Shaping a nanobody against an anti-sigma factor antagonist

The starting design is a nanobody (VHH) that lies across helices, strands and loops of its target, an anti-sigma factor antagonist from Tissierellia, using all three CDR loops and part of its framework. None of these binders has been made or tested, so every structure and outcome here is a computed prediction.

Target: MDVIKKDGIFYLSGEFDIFHAGNVESKIMEDYDKKSDLILDFSGVTFMDSTGLGILISMLKELEEDGNTILVKNATKRIKKVFEITELDKVFGIND

Starting nanobody: DVQLQESGGGLVQAGGSLRLSCAASGSIDSLQFMGWWRQAPGKEREFVARIRSEDSFILADSVKGRFTISIDSAENTLALQMNRLKPEDTAVYYCFAVYGERYWGQGTQVTVSS

Predicted structure:
């Protein structure tokens, strides 16, 4: 699972699961400027489990204290379904 | 596109109240949330409040107990009730909305005199 920041967007690739979620959170929060919305590009995310989703919710709660949010872009159909089943698609700005 | 129009700003004495409104127009079907930021002269922008629904809202610590945020989903109108105003509440107040992207209003001046 890799995290690359480019032009204010965090590009995620690989599996966002129990084995990787803590490292992903650490890398994102280390480079996040805390003054803008956190934009996550999910085009390279091939798998996500409840641990990965829990990390997103935890980060969202932290960002919302400062009036910012997390926006997930370019999720695949498979990953979009994970958000839709849990009714978090609108929370993270995922549209059809 | 989404357009945001603030109203209700003005001059008020310390201890007084003001009610700000923000009307959203345009593509309004998928509201994620709306809220308020403010910026005082010479200071960084400060988060004030945001609301997703009557049961899901956040207020900054600096305004808890004094400000109330509400939204009328039928009218897509956001309100900020500001009570017990202090000179340090003097700022330009910006409405924002998030609909897949973040949109900003033009700002409305609130001035609290001693």
């Amino acid at each position: 699972m890799d995290v690359i920041k480019k032009d204010g967007i965090f590009y995620l690739s690989g599996e966002f699961d129990i084995f990787h979620a803590g490292n992903v959170e650490s890398k994102i929060m280390e480079d996040y400027d805390k003054k803008s919305d956190l934009i996550l590009d999910f085009s390279g995310v091939t798998f996500m489990d409840s641990t990965g989703l829990g990390i997103l919710i935890s980060m969202l709660k932290e960002l919302e204290e400062d009036g910012n949010t997390i926006l997930v872009k370019n999720a695949t159909k498979r990953i979009k379904k994970v958000f839709e089943i849990t009714e978090l698609d609108k929370v993270f700005g995922i549209n059809d | 596109d989404v357009q945001l129009q603030e109203s209700g700003g003005g001059l008020v004495q310390a201890g007084g109240s003001l009610r700000l409104s923000c009307a959203a127009s345009g593509s309004i079907d998928s509201l994620q949330f709306m809220g308020w930021w403010r910026q005082a002269p010479g200071k960084e922008r400060e988060f004030v409040a945001r609301i997703r629904s009557e049961d899901s809202f956040i207020l900054a610590d600096s305004v808890k107990g004094r400000f109330t945020i509400s939204i009328d989903s039928a009218e897509n109108t956001l309100a900020l009730q500001m009570n017990r105003l202090k000179p340090e509440d003097t700022a330009v107040y910006y409405c924002f909305a998030v609909y897949g992207e973040r949109y900003w209003g033009q700002g409305t001046q609130v001035t609290v005199s001693s």

Residues are numbered sequentially along each chain, not by an antibody scheme. In CDR1, Gln32 hydrogen-bonds to the backbone of target Lys90, and Phe33 rests on target Thr69. In CDR2, Arg50 and Arg52 both form salt bridges with target Glu64. In CDR3, the backbone of Gly100 hydrogen-bonds to target Lys73, while Arg102 pairs with target Asp37 and bonds to the backbone of target Gly67. From the framework, Trp37 and Phe47 cover that glycine, Phe47 also meets target Asp66, and Glu44 pairs with target Lys35.

Each step mutates the working design, the best nanobody so far, and is compared with it. Mutations are always in the nanobody.

Step 1 is Arg52Lys/Arg102Gln, replacing one arginine paired with target Glu64 and another that holds target Asp37 and Gly67. Computed binding goes down sharply, and the pair is dropped. The model cannot place the variant reliably. Lysine keeps the charge but offers fewer hydrogen-bonding directions, and glutamine is neutral, so either change could be responsible.

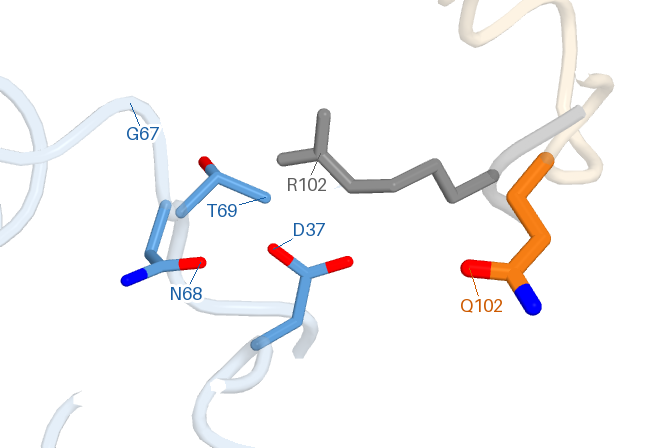
Arg102Gln laid onto the earlier pose near target Asp37, Gly67 and Thr69, with the old side chain gray, the new one orange and target residues blue. Throughout, dashed lines are the polar contacts of just the one model drawn; the description keeps to bonds found in a majority of the models.

Step 2, Arg50Gly/Gly100Ala, alters the other partner of target Glu64 and the glycine whose backbone meets target Lys73. By the model, this variant is far less likely to bind, and it is set aside. No dependable pose emerges. Alanine can still make a backbone bond, so the missing salt bridge is the likelier cause, though this is not isolated.

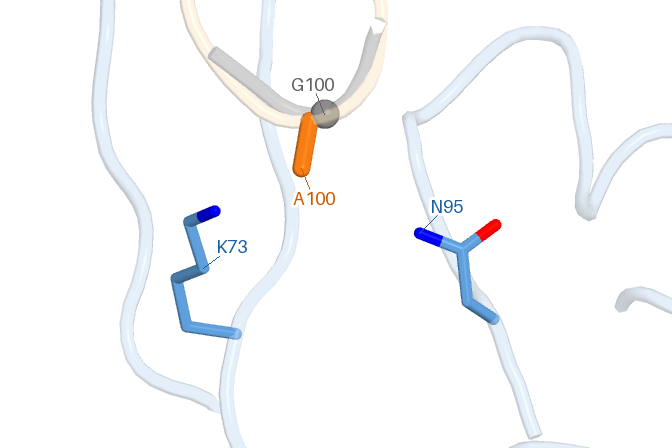
Gly100Ala laid onto the earlier pose beside target Lys73 and Asn95.

In step 3, Phe33Ile/Val98Ile changes the ring on target Thr69 and a CDR3 valine that grazes target Leu71. Computed binding is about level, so the working design stays. Ile33 only brushes target Glu64 and Thr69, but Ile98 now packs against that threonine, perhaps compensating. Nanobody Gln32 trades its hydrogen bond to target Lys90 for packing.

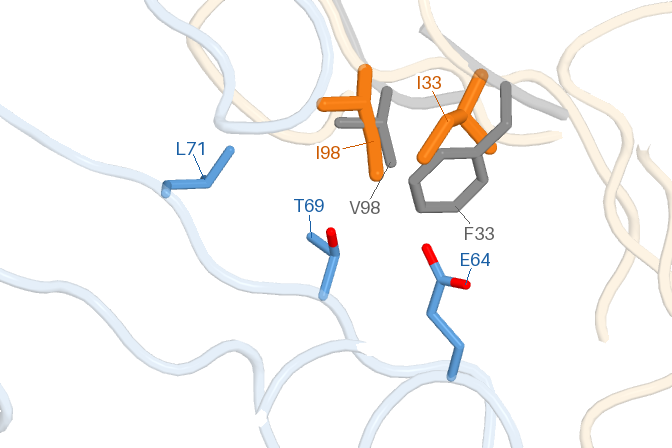
Phe33Ile and Val98Ile near target Glu64, Thr69 and Leu71.

Step 4 makes Arg52Lys/Ile58Pro, at the salt bridge to target Glu64 and at an isoleucine lightly touching the same glutamate. The result is a poorer predicted binder and is not kept. Its placement is uncertain. Lysine may again be an inadequate substitute, but proline also removes a backbone donor and could distort the strand leaving CDR2.

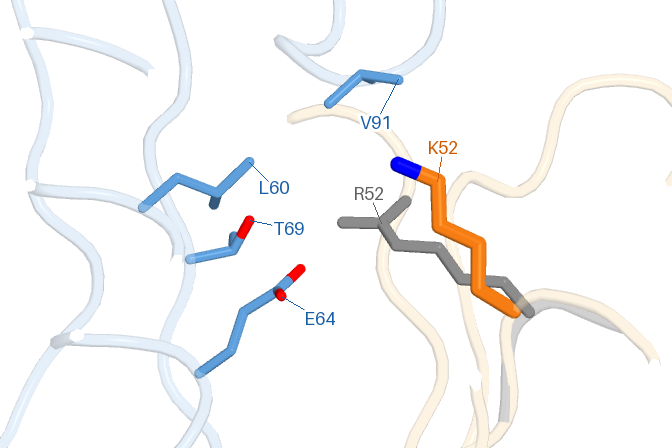
Arg52Lys laid onto the earlier pose among target Leu60, Glu64, Thr69 and Val91.

Step 5, Ile58Thr/Glu101Met, involves two marginal contacts, with target Glu64 and Leu71 respectively. Computed binding hardly moves, and neither mutation is carried forward. Thr58 has no consistent partner, and Met101 skims target Leu71 and Lys73. In CDR1, the backbone of Leu31 gains a hydrogen bond to target Lys90, and Gln32 gains one to target Asn95, without a net benefit.

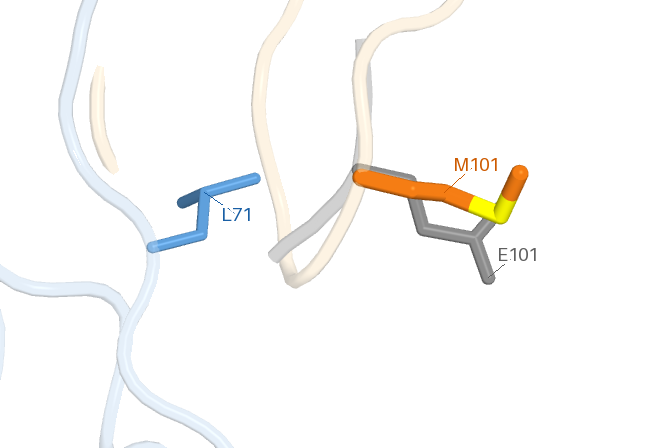
Glu101Met beside target Leu71.

Step 6 returns to the residues facing target Thr69 and Leu71 with Phe33Gly/Val98Leu. This is a much poorer predicted binder, and it is discarded. The model finds no convincing arrangement. Unlike the isoleucine of step 3, glycine leaves no side chain at position 33, which may open a gap that Leu98 cannot fill.

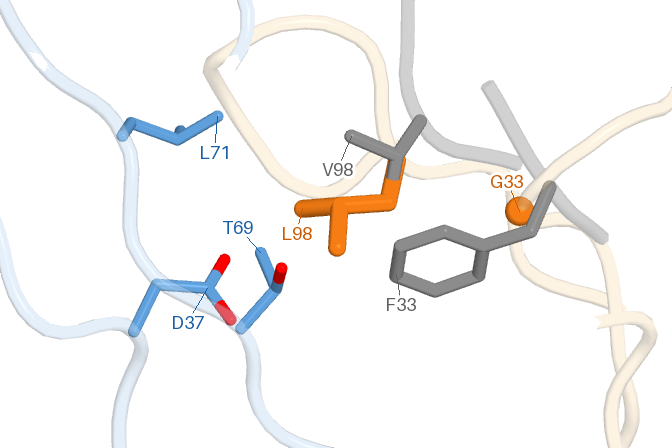
Phe33Gly and Val98Leu laid onto the earlier pose near target Asp37, Thr69 and Leu71.

Step 7 is Ser56Asn/Tyr99Thr, in CDR2 and CDR3, where neither residue has a lasting contact with the target. Computed binding goes up, and this becomes the working design. The new residues have no lasting contacts either, so the interface does not explain the gain. An effect on loop shape is possible.

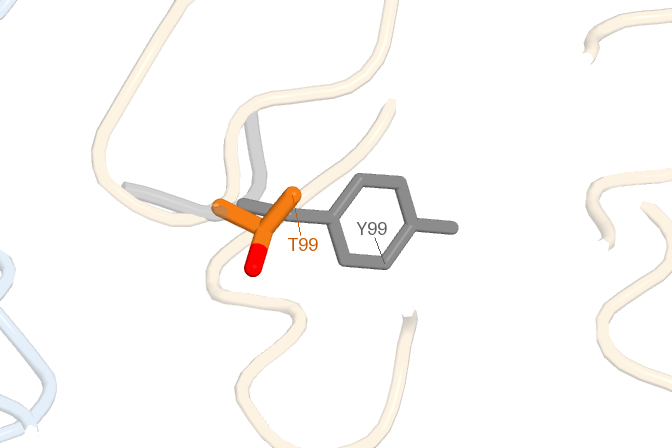
Tyr99Thr, with no target residue close enough to be drawn.

In step 8, Val98Thr/Arg102Asp replaces the valine, now grazing target Thr69 and Leu71, and the arginine bound to target Asp37 and Gly67. The variant is far less likely to bind, by the model, and is rejected. It has no trustworthy pose. Aspartate would put a negative charge opposite target Asp37, plausibly turning attraction into repulsion.

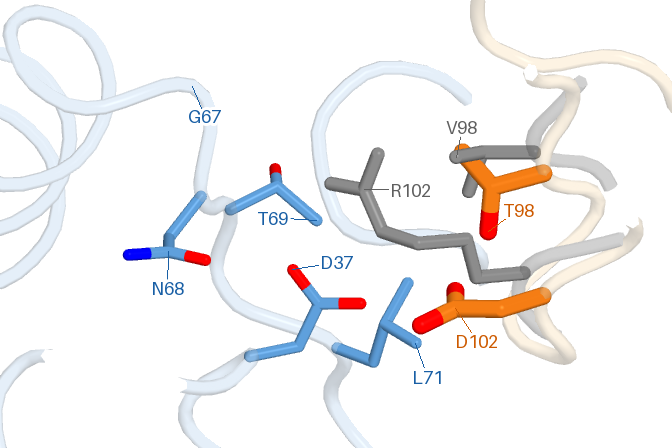
Val98Thr and Arg102Asp laid onto the earlier pose near target Asp37, Gly67, Thr69 and Leu71.

Step 9, Ser30Leu/Gly100Glu, changes a CDR1 serine at the edge of target Asn95 and the glycine bonded to target Lys73. Computed binding goes down, leaving the working design unchanged. Leu30 packs against the asparagine and Glu100 keeps the backbone bond, while nanobody Gln32 loses its packing on target Gly93. The bulkier leucine may displace CDR1, offsetting its own added contact.

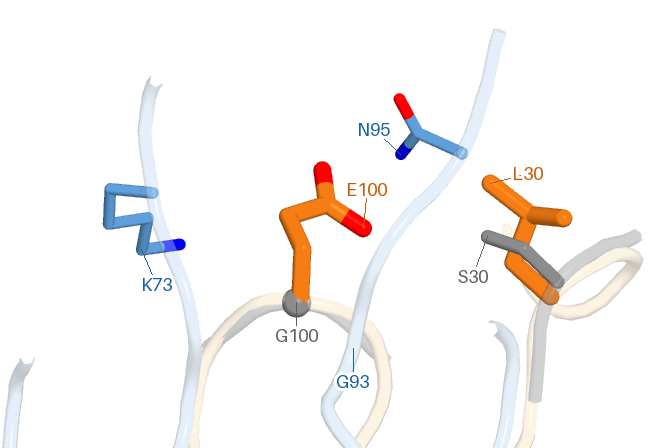
Ser30Leu and Gly100Glu near target Lys73, Gly93 and Asn95.

Step 10 combines Phe33Leu/Gly100Glu, at the contacts with target Thr69 and Lys73. It gives a better predicted binder, and both mutations are adopted. Leu33 touches the threonine only lightly, while Glu100 keeps the backbone bond and adds a hydrogen bond to target Asn95. Nanobody Gln32 leaves target Gly93 and packs on Lys90 and Val91. Since Gly100Glu and the lost Gly93 contact also appeared in step 9, the accompanying CDR1 mutation seems to matter.

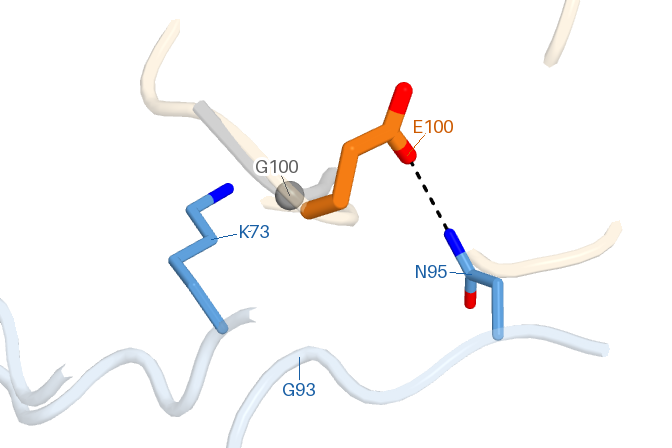
Gly100Glu beside target Lys73, Gly93 and Asn95.

Step 11 is Gln32Leu/Arg102His. The glutamine packs against target Lys90 and Val91 and bonds to their backbones, while the arginine holds target Asp37 and Gly67. Computed binding goes down steeply, so the pair is abandoned. No clear pose is found. Leucine's side chain cannot hydrogen-bond, and histidine is shorter than arginine and mostly neutral, so two polar anchors are probably weakened together.

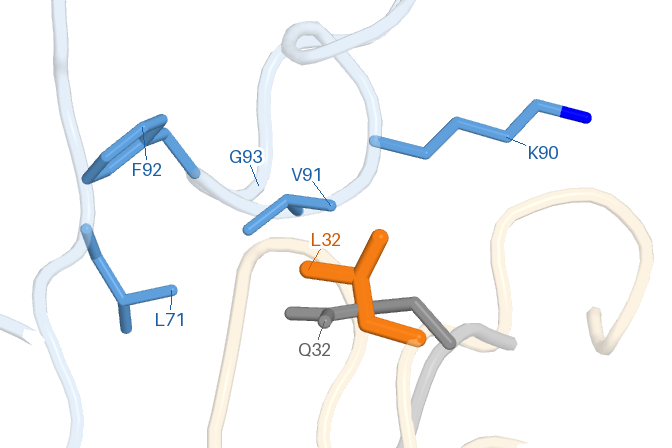
Gln32Leu laid onto the earlier pose near target Lys90, Val91 and Gly93.

Step 12, Ile58Leu/Glu100Gly, changes the isoleucine now packed on target Glu64 and the glutamate bonded to target Lys73 and Asn95. The variant is about as likely to bind, by the model, and the working design stands. Leu58 packs similarly, and Gly100 keeps only the backbone bond. Nanobody Gln32 shifts its packing back to target Gly93, and Arg52 gains a bond to the backbone of target Val91. The glutamate side chain therefore looks dispensable.

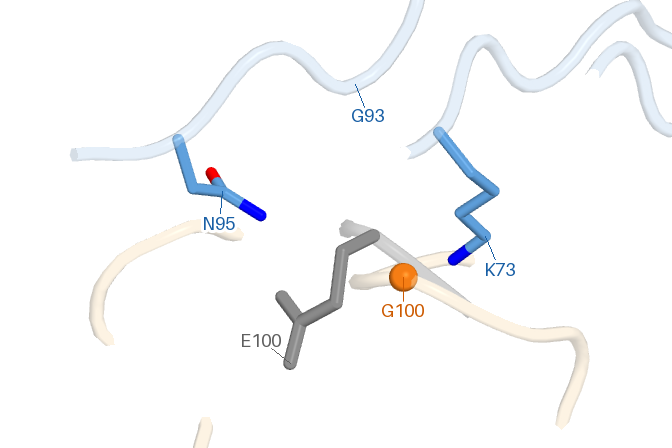
Glu100Gly near target Lys73, Gly93 and Asn95.

In step 13, Asp29Gln/Arg102His pairs a CDR1 residue just touching target Lys90 with the arginine at target Asp37 and Gly67. A far poorer predicted binder results and is left behind. Its position on the target is unresolved. Histidine at 102 is shared with step 11, which casts suspicion on it, although losing a negative charge near the lysine could contribute.

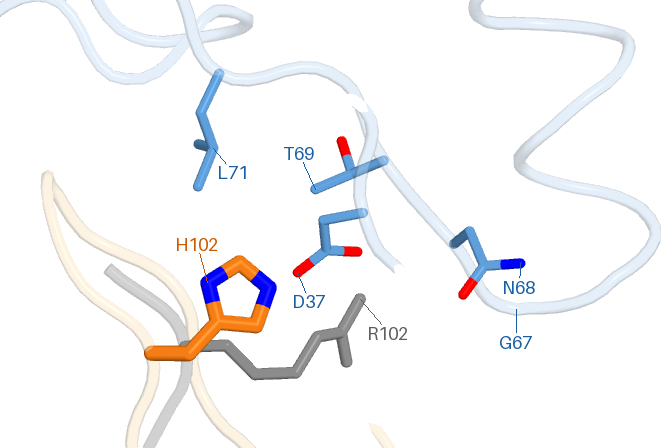
Arg102His laid onto the earlier pose near target Asp37, Gly67 and Thr69.

Step 14 makes Arg52Lys/Arg102Glu. Arg52 now bonds to target Thr69 as well as Glu64, and Arg102 has its usual partners, target Asp37 and Gly67. Computed binding goes down a long way, and both arginines stay. The model settles on no pose. Glutamate probably repels the target aspartate, and lysine is less suited to bridging two partners.

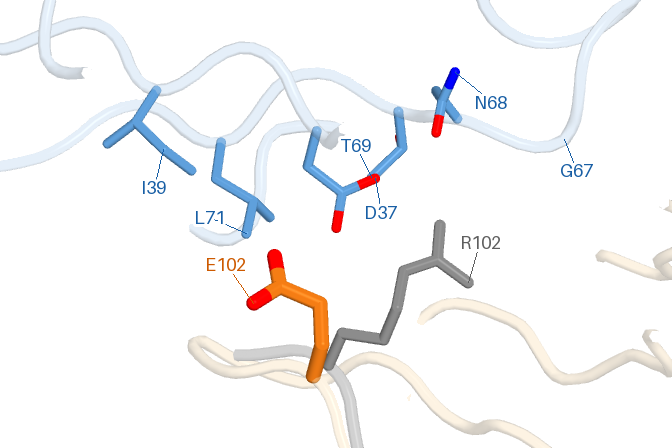
Arg102Glu laid onto the earlier pose near target Asp37, Ile39 and Gly67.

Step 15, Leu33Ser/Glu100Ile, replaces the light contact with target Thr69 and the residue bonded to target Lys73 and Asn95. By the model, it is much less likely to bind, and it is not retained. The variant cannot be placed with confidence. Serine, like glycine in step 6, removes nonpolar bulk from position 33, while branched isoleucine may sit badly in a polar spot.

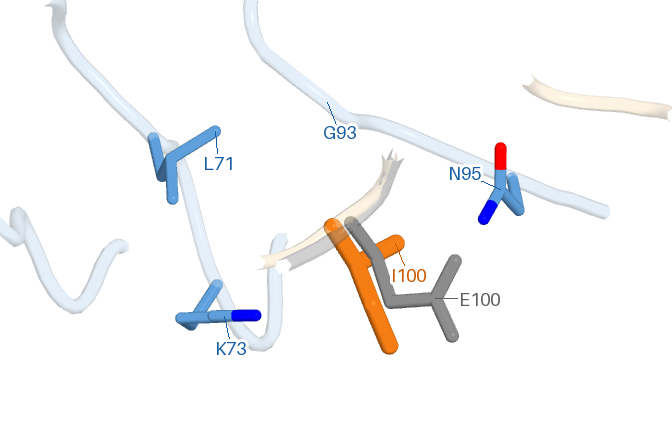
Glu100Ile laid onto the earlier pose near target Leu71, Lys73 and Asn95.

Step 16 is Ile58Thr/Glu100Ser, changing the packing on target Glu64 and the partner of target Lys73 and Asn95. Computed binding goes up, making this the working design. Thr58 packs on target Glu65, and Ser100 keeps just the backbone bond. Nanobody Leu33 settles onto target Thr69, Arg50 adds packing on Glu64, and Arg52 bonds to the backbone of Val91, though Gln32 loses its packing on that valine. The smaller side chains may allow a closer fit, but Ile58Thr brought no gain in step 5, so it cannot simply take the credit.

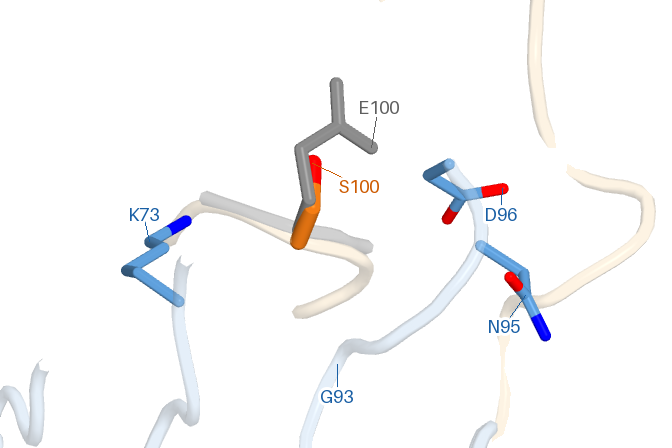
Glu100Ser near target Lys73, Asn95 and Asp96.

In step 17, Thr99Ser/Arg102Gln trims a threonine that brushes target Leu71 and Gly93 and replaces the arginine at target Asp37 and Gly67. This is a much poorer predicted binder and goes no further. Again there is no reliable pose. The threonine loses only a methyl group, so the missing positive charge is the stronger suspect.

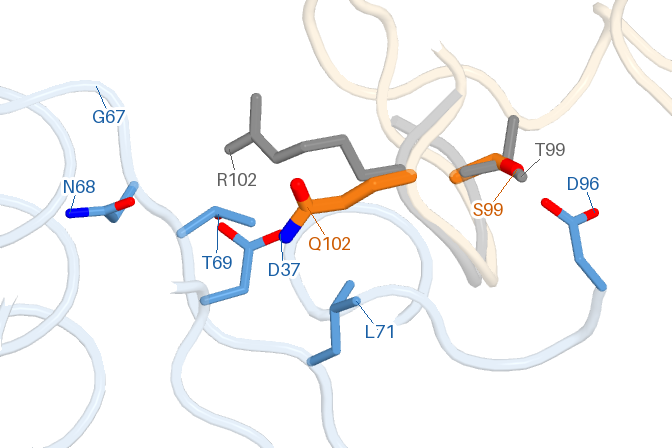
Thr99Ser and Arg102Gln laid onto the earlier pose near target Asp37, Gly67 and Leu71.

Step 18, Ser53Pro/Asp55Gly, alters two CDR2 residues with no regular target contact. Computed binding goes down greatly, and the working design is kept. The new residues also stay clear of the target, yet nanobody Ser30 loses its packing on target Lys90, Leu33 its packing on Thr69, and Arg52 its bond to Val91. Rigid proline and flexible glycine may reshape CDR2 and disturb its neighbors.

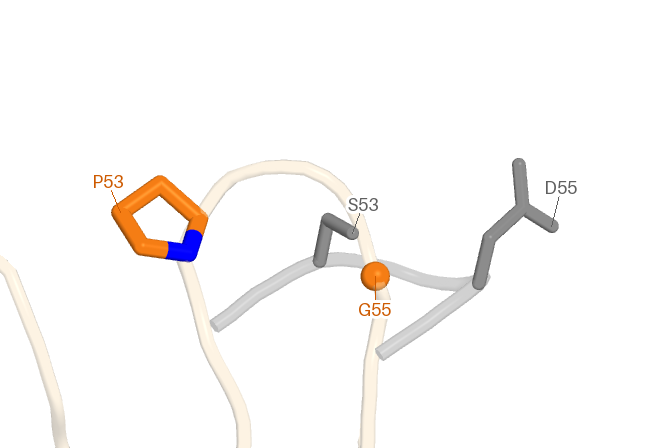
Ser53Pro and Asp55Gly, with the old binder laid onto the new pose and no target residue close enough to be drawn.

The best design overall comes from step 16 and carries Phe33Leu/Ser56Asn/Ile58Thr/Tyr99Thr/Gly100Ser. It is a far better predicted binder than the start, with a confidently modelled interface.

Final nanobody: DVQLQESGGGLVQAGGSLRLSCAASGSIDSLQLMGWWRQAPGKEREFVARIRSEDNFTLADSVKGRFTISIDSAENTLALQMNRLKPEDTAVYYCFAVTSERYWGQGTQVTVSS

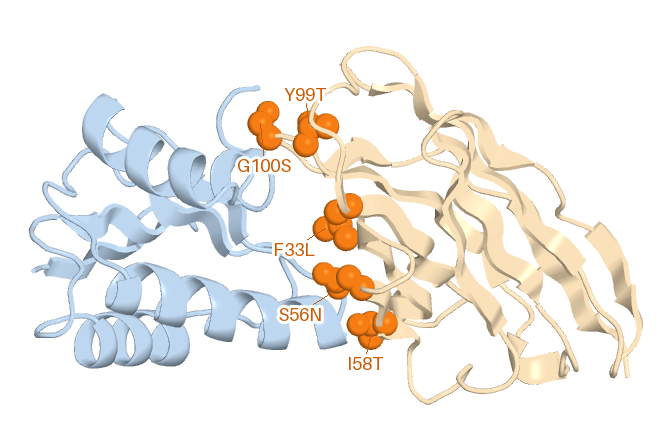
The whole final complex, with the target pale blue, the nanobody pale orange and side chains that differ from the start as orange spheres.

For this target, the predictions favor arginines facing its acidic residues: nanobody Arg102 at target Asp37 and the Gly67 backbone, and Arg50 and Arg52 around target Glu64. Every variant lacking one of them lost its dependable pose, even with lysine at 52, although each also carried a second mutation.

Around these anchors, the favored design keeps framework Trp37 and Phe47 over the target's Gly67 loop, polar Ser30 and Gln32 against target Lys90, and a nonpolar side chain such as leucine at 33 on target Thr69. Position 100 reaches target Lys73 through its backbone, with serine serving well, and threonine at 58 suits target Glu65. Asn56 and Thr99 help as a pair, for reasons the contacts leave open.

The predictions argue against neutral or acidic replacements at 102, glycine or serine at 33, and the proline and glycine substitutions tried in and beside CDR2, even where those residues do not touch the target.